The target was an ankyrin repeat domain-containing protein from Gammaproteobacteria, or possibly one domain of it: MTRPKEHGIGRFSALKTSIALGDLDSVVRLLGSEPLLDLEKSYLLDLAKLNNNAEIIKVLEALPVKKNETHK

The starting binder was an antibody Fv: VH: EVQLVQSGGDLVQPGGSLRLSCAVSGFTFRNSYFTWVRQAPGRGLEWVSLITKNGASSYADSVKGRFTISRDNSKNTLYLQMNSLRVEDTAVYYCAREGFDRKVFGPLDYWGQGTLVTVSS VL: DIQMTQSPSALSASVGDRVTITCQASQDIGNFLNWYQQKPGKAPKLLIYDASNLQTGVPSRFSGGGSGTDFTFTISSLQPEDIATYYCHQDLSFPYTFGQGTKVELK

A model of the two together, with the target as the first chain:
């Protein structure tokens, strides 16, 4: 099992997988208190809504967004 | 009937600019994710950019800083603004919709017809 | 970036043959893998999504399998209309990436 990496391709991909599986514990662990890029939060929140996981949605909605690092 | 109708392809000089359009009908545009994919003549498919329903975007490294994906929900139209064009940007450009009938976004279930962009001196 | 490698790059087969194409990801992508068919002069068409799910309207002779890093795409009995180039596509991690394509021709 590959350990999730800090904010980036590894962390985003691990979150995507965990949200698709409905694995709240992994989502909380992978998020920590680190902010997401605007794209990342937008995407992951929509994925959680598509999967109807209210607790994951709540956790994602509470996470801050890095305003100055918007991906282009 | 779902349709993605593309326009805006042209022959341009290196360093020039061009805006591609993708007009959408037959589904709820505002709730969809869209992607641009390009294909150089005789070559494979290359992902270019994605835009979420809220307007957040991502780009391939080869086009970052030069291309901008955008959407106008009032016109049901997706755009790709291409600046500082290079010869290697020569390709057929496709717009595509990401599907909604499963747990994740990603699969491109409807595609436009493609439009040719030629960058040549 | 996740690299997607298809094998073979091209193949020739007869009508009725079983055709298998493989796709290898440079890292674990779970089941975030799709297959497309592209005929000359046409846009790609989605055949298989999430590694093994057949898109609506796609004939049952097409199938997909695998997970993690190793994936297969199979045409159980090749038909003349299946002559095309086939691409795998990972949608786990940005940038999304495609395999280089596999051209399927009649023998």
């Amino acid at each position: 099992m590959t350990r999730p990496k800090e904010h980036g391709i590894g962390r985003f991909s691990a979150l995507k997988t965990s949200i698709a599986l409905g694995d709240l514990d992994s989502v909380v662990r992978l998020l920590g208190s680190e902010p997401l890029l605007d794209l990342e939060k937008s995407y992951l929140l929509d994925l959680a809504k598509l999967n109807n996981n209210a607790e994951i949605i709540k956790v994602l909605e509470a996470l801050p967004v890095k305003k100055n690092e918007t991906h282009k | 009937e779902v349709q993605l109708v593309q326009s805006g392809g042209d022959l341009v000089q290196p360093g020039g600019s061009l805006r591609l359009s993708c007009a959408v009908s037959g589904f709820t545009f505002r709730n969809s994710y869209f992607t641009w994919v390009r294909q150089a003549p005789g070559r494979g498919l290359e992902w270019v950019s994605l835009i979420t329903k809220n307007g957040a975007s991502s780009y391939a490294d080869s086009v970052k800083g030069r291309f901008t994906i955008s959407r106008d929900n009032s016109k049901n139209t997706l755009y790709l603004q291409m600046n500082s064009l290079r010869v290697e940007d020569t390709a057929v450009y496709y717009c595509a919709r990401e599907g909604f009938d499963r747990k994740v976004f990603g699969p491109l279930d409807y595609w436009g017809q493609g439009t040719l962009v030629t960058v040549s001196s | 970036d996740i690299q997607m490698t298809q094998s073979p790059s091209a193949l020739s087969a007869s009508v009725g043959d079983r055709v298998t194409i493989t796709c290898q990801a440079s890292q674990d992508i779970g089941n975030f893998l799709n297959w497309y068919q592209q005929k000359p002069g046409k846009a790609p068409k989605l055949l298989i999504y999430d590694a093994s799910n057949l898109q609506t309207g796609v004939p049952s002779r097409f199938s997909g399998g695998g997970s993690g890093t190793d994936f297969t795409f199979t045409i159980s009995s090749l038909q003349p209309e299946d002559i095309a180039t086939y691409y795998c596509h990972q949608d786990l991690s940005f940038p999304y990436t495609f395999g280089q394509g596999t051209k399927v021709e009649l023998k």

The site combined a target loop, Glu6 to Gly10, with helical stretches from Phe12 to Ala20 and from Asp38 to Asn51, where hydrophobic side chains lay among polar and charged ones. Binder residues carry H: or L: for the heavy or light chain, target residues have no prefix, and numbering is sequential along each chain. All structures and changes in binding were computed, not measured.

The first mutant combined H:p.Arg102Phe, H:p.Gly106Tyr, L:p.Leu92Phe and L:p.Phe94Tyr. H:Arg102 had grazed Leu50, and H:Gly106 Tyr43. L:Leu92 had contacted Ser13 and Lys16, while L:Phe94 lay against Phe12, Leu39 and Tyr43. The changes seemed to hurt predicted binding badly. No reliable pose emerged, so crowding by four larger side chains was only a possible explanation.

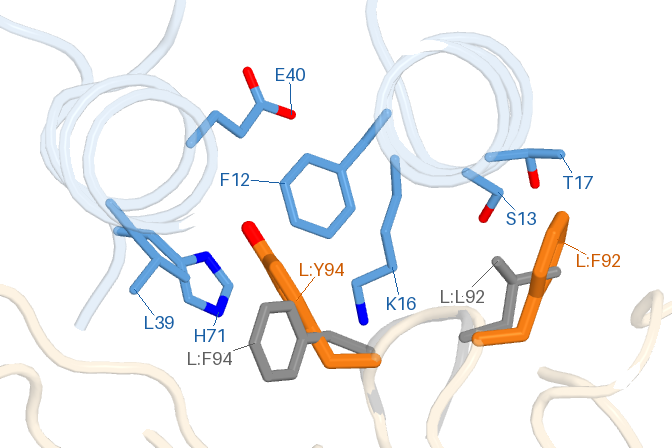
L:p.Leu92Phe and L:p.Phe94Tyr laid onto the earlier pose, with old side chains gray, new ones orange, and target residues including Phe12, Ser13 and Leu39 blue. Dashes in these pictures mark polar contacts in a single prediction; the text counts only contacts that most of the models share.

Next, L:p.Leu92Ala shortened the leucine that rested on Ser13 and hydrogen-bonded to Lys16 through its backbone. Affinity was estimated to be higher than at the start, and this mutant became the working design, the base for further mutations. The alanine's backbone bonded to Ser13, while L:Asp28 gained packing against Gly8 and L:Phe32 against Ser13. Less bulk probably let these neighbours settle closer.

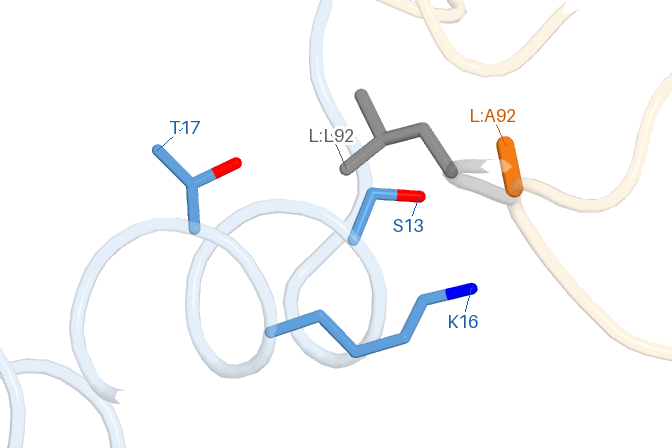
L:p.Leu92Ala beside Ser13, Lys16 and Thr17.

H:p.Thr52Ser, L:p.Gly30Phe and L:p.Phe32Trp came together. H:Thr52 had hydrogen-bonded to Ser42, L:Gly30 had no lasting contact, and L:Phe32 lay against Ser13 and Lys16. The predicted verdict was improved binding, and all three were kept. H:Ser52 lost the bond, but L:Phe30 reached Thr17, and L:Trp32 covered Lys16, Thr17 and Ala20 and hydrogen-bonded to Thr17. L:Asp91 also gained a salt bridge to Lys16. Tryptophan offers both a broad ring and a hydrogen-bond donor, which may have suited this partly polar patch, although its contribution was not isolated.

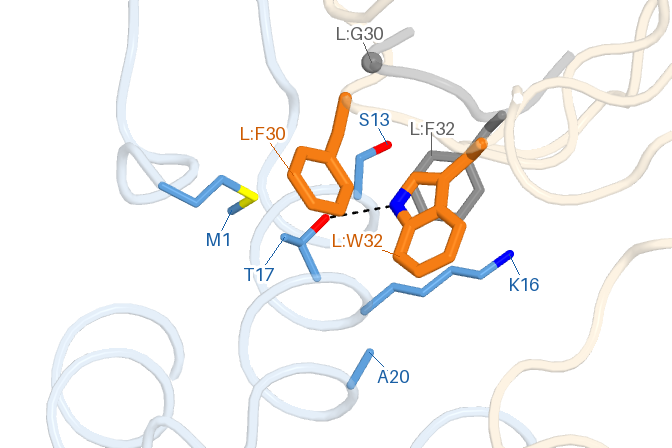
L:p.Phe32Trp and L:p.Gly30Phe with Ser13, Lys16, Thr17 and Ala20.

H:p.Lys53Arg, H:p.Ala56Thr and H:p.Asp101Ile replaced a lysine salt-bridged to Asp46, an alanine against Asp38 and Leu39, and an aspartate with no steady partner. Versus the working design, the mutant was predicted to bind worse. H:Thr56 preserved the packing and H:Ile101 stayed clear of the target. H:Arg53 kept the salt bridge but approached the positively charged Lys49, and H:Gly106 lost a backbone bond to Tyr43. Either could have contributed.

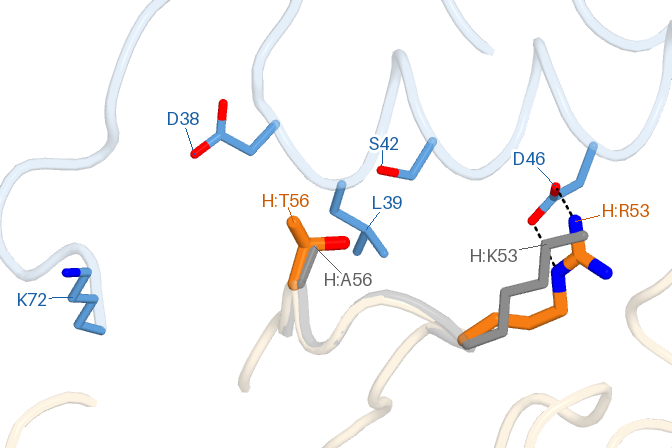
H:p.Ala56Thr and H:p.Lys53Arg near Asp38, Leu39, Ser42 and Asp46.

L:p.Phe30Trp, L:p.Ala92Leu and L:p.Phe94Asn followed. L:Phe30 had rested on Thr17, L:Ala92 had brushed Phe12, Ser13 and Lys16, and L:Phe94 had nestled among Phe12, Leu39 and Tyr43. With these mutations, the modelled complex seemed far more loosely bound. Its geometry was uncertain, but a small polar asparagine would plausibly be a poor substitute for a ring in that hydrophobic cluster.

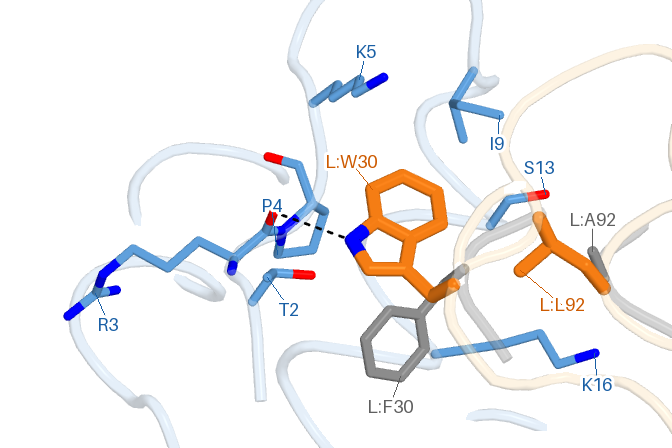
L:p.Ala92Leu and L:p.Phe30Trp with Ile9, Ser13 and Lys16.

Another mutant carried H:p.Tyr33Trp, H:p.Gly55Tyr, H:p.Phe105Ser and L:p.Ser93Ile. H:Tyr33 and H:Phe105 had both pressed against Tyr43 and Asp46, with the tyrosine hydrogen-bonding to Asp46 and the Ser42 backbone. The glycine and serine had made only glancing contacts. Computed affinity fell far below that of the working design. The binder could not be placed reliably, perhaps because two well-connected aromatic residues had changed at once.

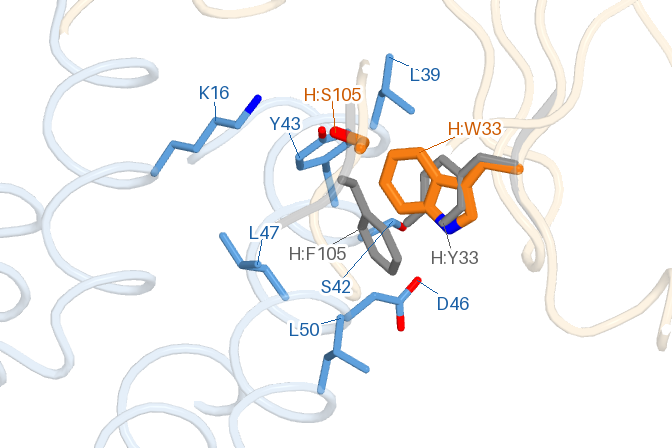
H:p.Phe105Ser and H:p.Tyr33Trp laid onto the earlier pose near Tyr43, Asp46 and Leu50.

H:p.Phe100Pro, L:p.Asp28Trp and L:p.Ala92Glu altered residues that lightly touched Leu50, the loop around Gly8, and the helix around Ser13, respectively. The changes seemed to hurt greatly in the prediction. L:Trp28 reached Arg3, Pro4 and Ile9, and L:Glu92 bonded to Ser13. However, backbone bonds from H:Lys103 to Asn51 and H:Phe105 to Lys16 vanished, as did L:Phe94's packing against Tyr43. The new contacts apparently could not repay those losses.

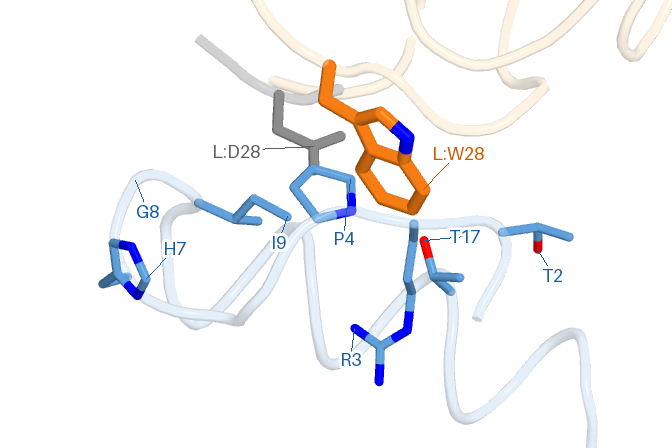
L:p.Asp28Trp beside Arg3, Pro4, Gly8 and Ile9.

H:p.Asn54Ser changed a single residue that had no persistent target contact. Affinity was estimated to be close to that of the working design, which stayed as it was. The serine hydrogen-bonded to Ser42 while H:Gly106 lost its backbone bond to Tyr43, possibly an even trade.

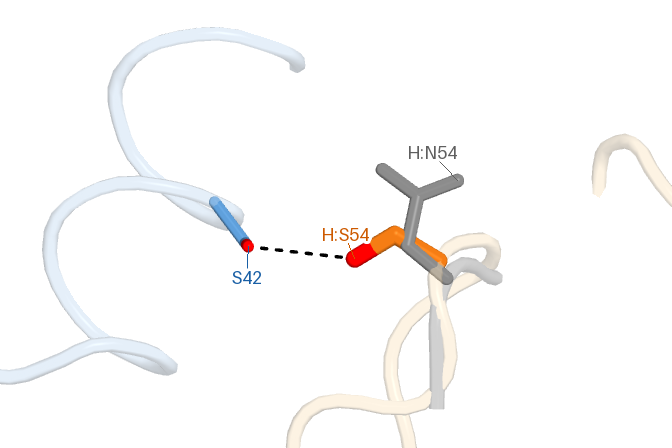
H:p.Asn54Ser beside Ser42.

H:p.Ala56Thr was then joined by H:p.Arg102Asp and L:p.Asp91His. H:Ala56 had lain against Asp38 and Leu39, H:Arg102 had skimmed Leu50, and L:Asp91 had held Lys16 by a salt bridge and a backbone bond. The computed verdict was improved binding, and the trio entered the working design. H:Thr56 kept the packing and added a hydrogen bond to Ser42, L:His91 replaced the salt bridge with a hydrogen bond, and H:Asp102 remained peripheral. H:Glu98 gained a bond to Tyr43, though H:Lys103 and H:Phe105 lost backbone bonds. The new polar contacts may have helped, but the same threonine had appeared in a rejected mutant and could not take sole credit.

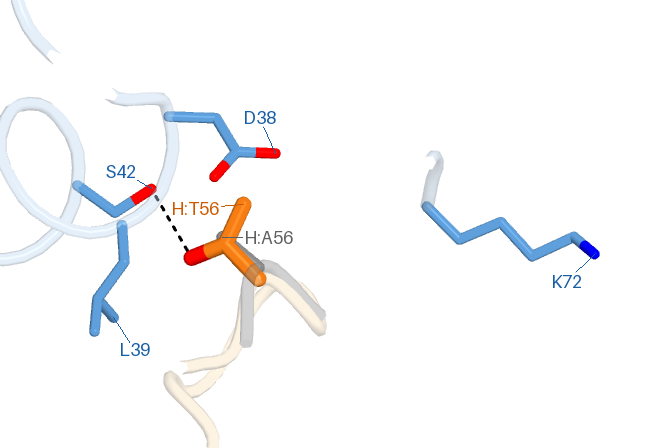
H:p.Ala56Thr with Asp38, Leu39 and Ser42.

H:p.Phe100Gly, H:p.Phe105Tyr and L:p.Trp32Arg changed three aromatic residues. H:Phe100 had leaned on Asp46, H:Phe105 on Lys16, Tyr43, Leu47 and Leu50, and L:Trp32 on Lys16, Thr17 and Ala20. Against the working design, this mutant was predicted to bind far worse. H:Tyr105 remained well packed, but H:Gly100 lost contact. L:Arg32 still bonded to Thr17, yet set a positive charge beside Lys16. Repulsion and lost packing were likely costs.

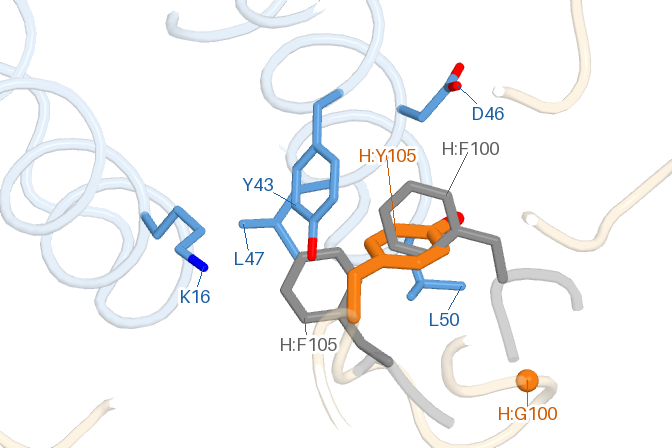
H:p.Phe105Tyr and H:p.Phe100Gly near Tyr43, Asp46, Leu47 and Leu50.

L:p.Ala92Leu, on its own, restored the starting residue where alanine had brushed Phe12, Ser13 and Lys16. With it, the modelled complex seemed much more loosely bound. Leucine packed against Ile9 and Ser13, but L:Trp32 lost its packing with Thr17, L:His91 a bond to Lys16, and H:Ser58 its contact with Leu39. Single mutations in both directions now suggested that bulk here disturbed more valuable contacts.

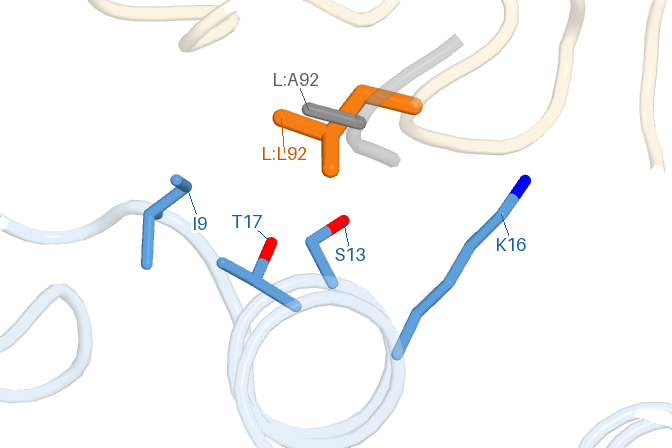
L:p.Ala92Leu beside Ile9, Ser13, Lys16 and Thr17.

H:p.Tyr33Asp, H:p.Ser58Gly, L:p.His91Tyr and L:p.Ser93Thr came next. H:Tyr33 had bonded to Ser42, Tyr43 and Asp46, H:Ser58 had rested on Leu39, L:His91 had held Lys16, and L:Ser93 had grazed Ile9, Phe12 and Ser13. Predicted affinity was far lower than the working design's. There was no dependable pose to explain why, although exchanging a ring for a negative charge near Asp46 was a reasonable suspect.

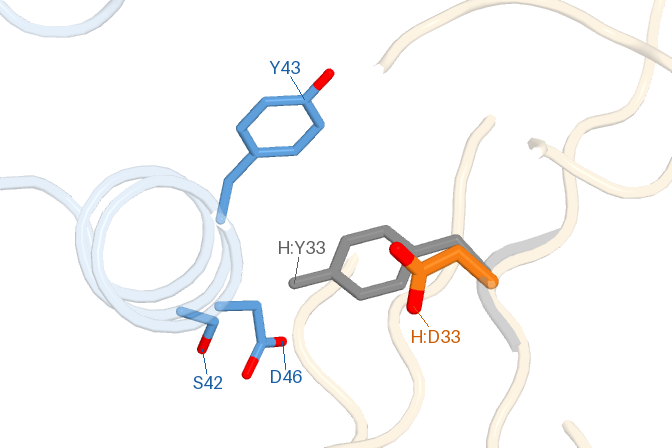
H:p.Tyr33Asp laid onto the earlier pose beside Ser42, Tyr43 and Asp46.

Another mutant combined H:p.Ser52Gln, H:p.Phe105Leu and L:p.Gln27Asn. H:Ser52 had lightly touched Leu39 and Ser42, and L:Gln27 Ile9, whereas H:Phe105 had spanned Lys16, Tyr43, Leu47 and Leu50. The changes seemed to hurt computed binding severely. H:Leu105 no longer reached Lys16. H:Gln52 made new hydrogen bonds around Ser42, but H:Tyr33, H:Leu50 and H:Thr56 each lost a contact. The longer glutamine may have displaced its neighbours while leucine covered less surface.

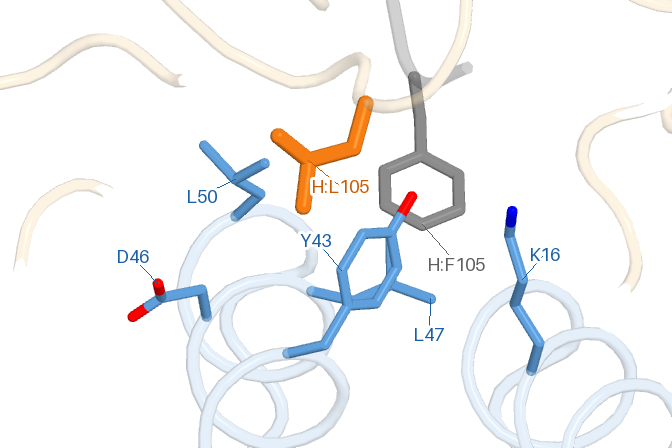
H:p.Phe105Leu with Lys16, Tyr43, Leu47 and Leu50.

H:p.Thr56Ile, L:p.Phe30Gly and L:p.Trp32Tyr replaced the threonine bonded to Ser42 and the two rings lying on Thr17. Affinity was estimated to be far below that of the working design. Isoleucine packed well but had no hydroxyl for Ser42, and glycine only skimmed Ile9. L:Tyr32 hydrogen-bonded to Thr17 but no longer packed against it or Ala20. Reduced aromatic cover and the missing Ser42 bond were plausible causes.

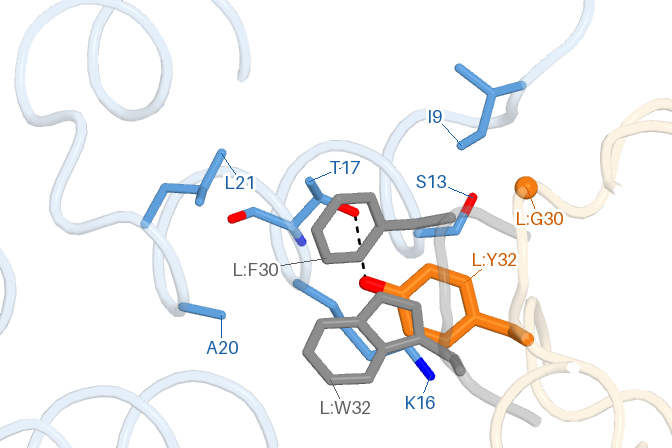
L:p.Trp32Tyr and L:p.Phe30Gly near Ser13, Lys16, Thr17 and Ala20.

H:p.Asn54Ser, H:p.Ser57Thr, H:p.Asp101Ile and L:p.Tyr96Arg were made together. H:Asn54 by now bonded to Ser42 and L:Tyr96 to Tyr43, while H:Ser57 grazed Asp38 and Leu39, and H:Asp101 Leu50. The predicted verdict was improved binding, and all four were kept. The new side chains made little contact, L:Arg96 sat near the like-charged Lys16, and H:Lys53 lost its salt bridge, so local chemistry did not explain the gain. The pose shifted, however, bringing H:Phe100 onto Leu50 and H:Lys103 to Ala20 and Asn51, which may have outweighed the losses.

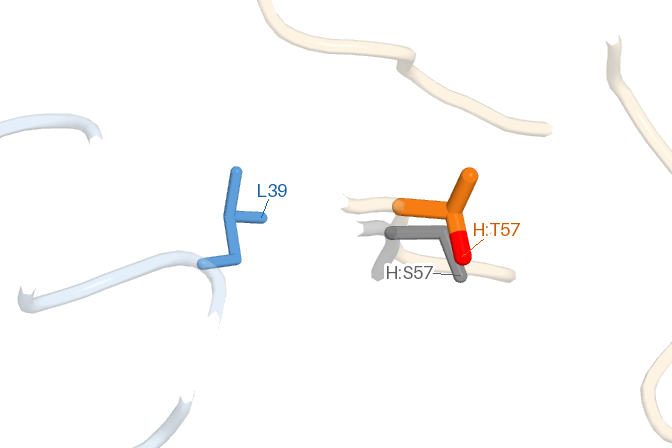
H:p.Ser57Thr beside Leu39.

That mutant was the best design overall, with a confidently modelled interface and far better predicted binding than the start: VH: EVQLVQSGGDLVQPGGSLRLSCAVSGFTFRNSYFTWVRQAPGRGLEWVSLISKSGTTSYADSVKGRFTISRDNSKNTLYLQMNSLRVEDTAVYYCAREGFIDKVFGPLDYWGQGTLVTVSS VL: DIQMTQSPSALSASVGDRVTITCQASQDIFNWLNWYQQKPGKAPKLLIYDASNLQTGVPSRFSGGGSGTDFTFTISSLQPEDIATYYCHQHASFPRTFGQGTKVELK

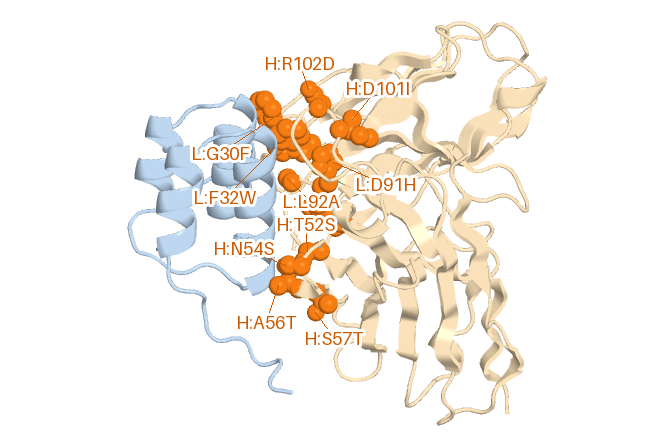
The whole final complex, with the target pale blue, the binder pale orange, and side chains that differ from the start as orange spheres.

Taken together, the predictions favored aromatic cover on both helical stretches: H:Tyr33 against Tyr43 and Asp46, H:Phe100 and H:Phe105 around Leu50, L:Phe94 among Phe12, Leu39 and Tyr43, and L:Phe30 and L:Trp32 over Thr17. They also favored designs with hydrogen-bonding side chains at H:56 for Ser42 and at L:91 for Lys16. These preferences came from grouped mutations, so the clearest single lesson was to keep L:92 small, with alanine preferred to leucine.

The predictions went against mutants that removed those rings or added bulk at L:92, and new contacts often failed to pay when established ones were lost. Positive charge near Lys16 or Lys49 called for caution, although the best design tolerated it at L:96.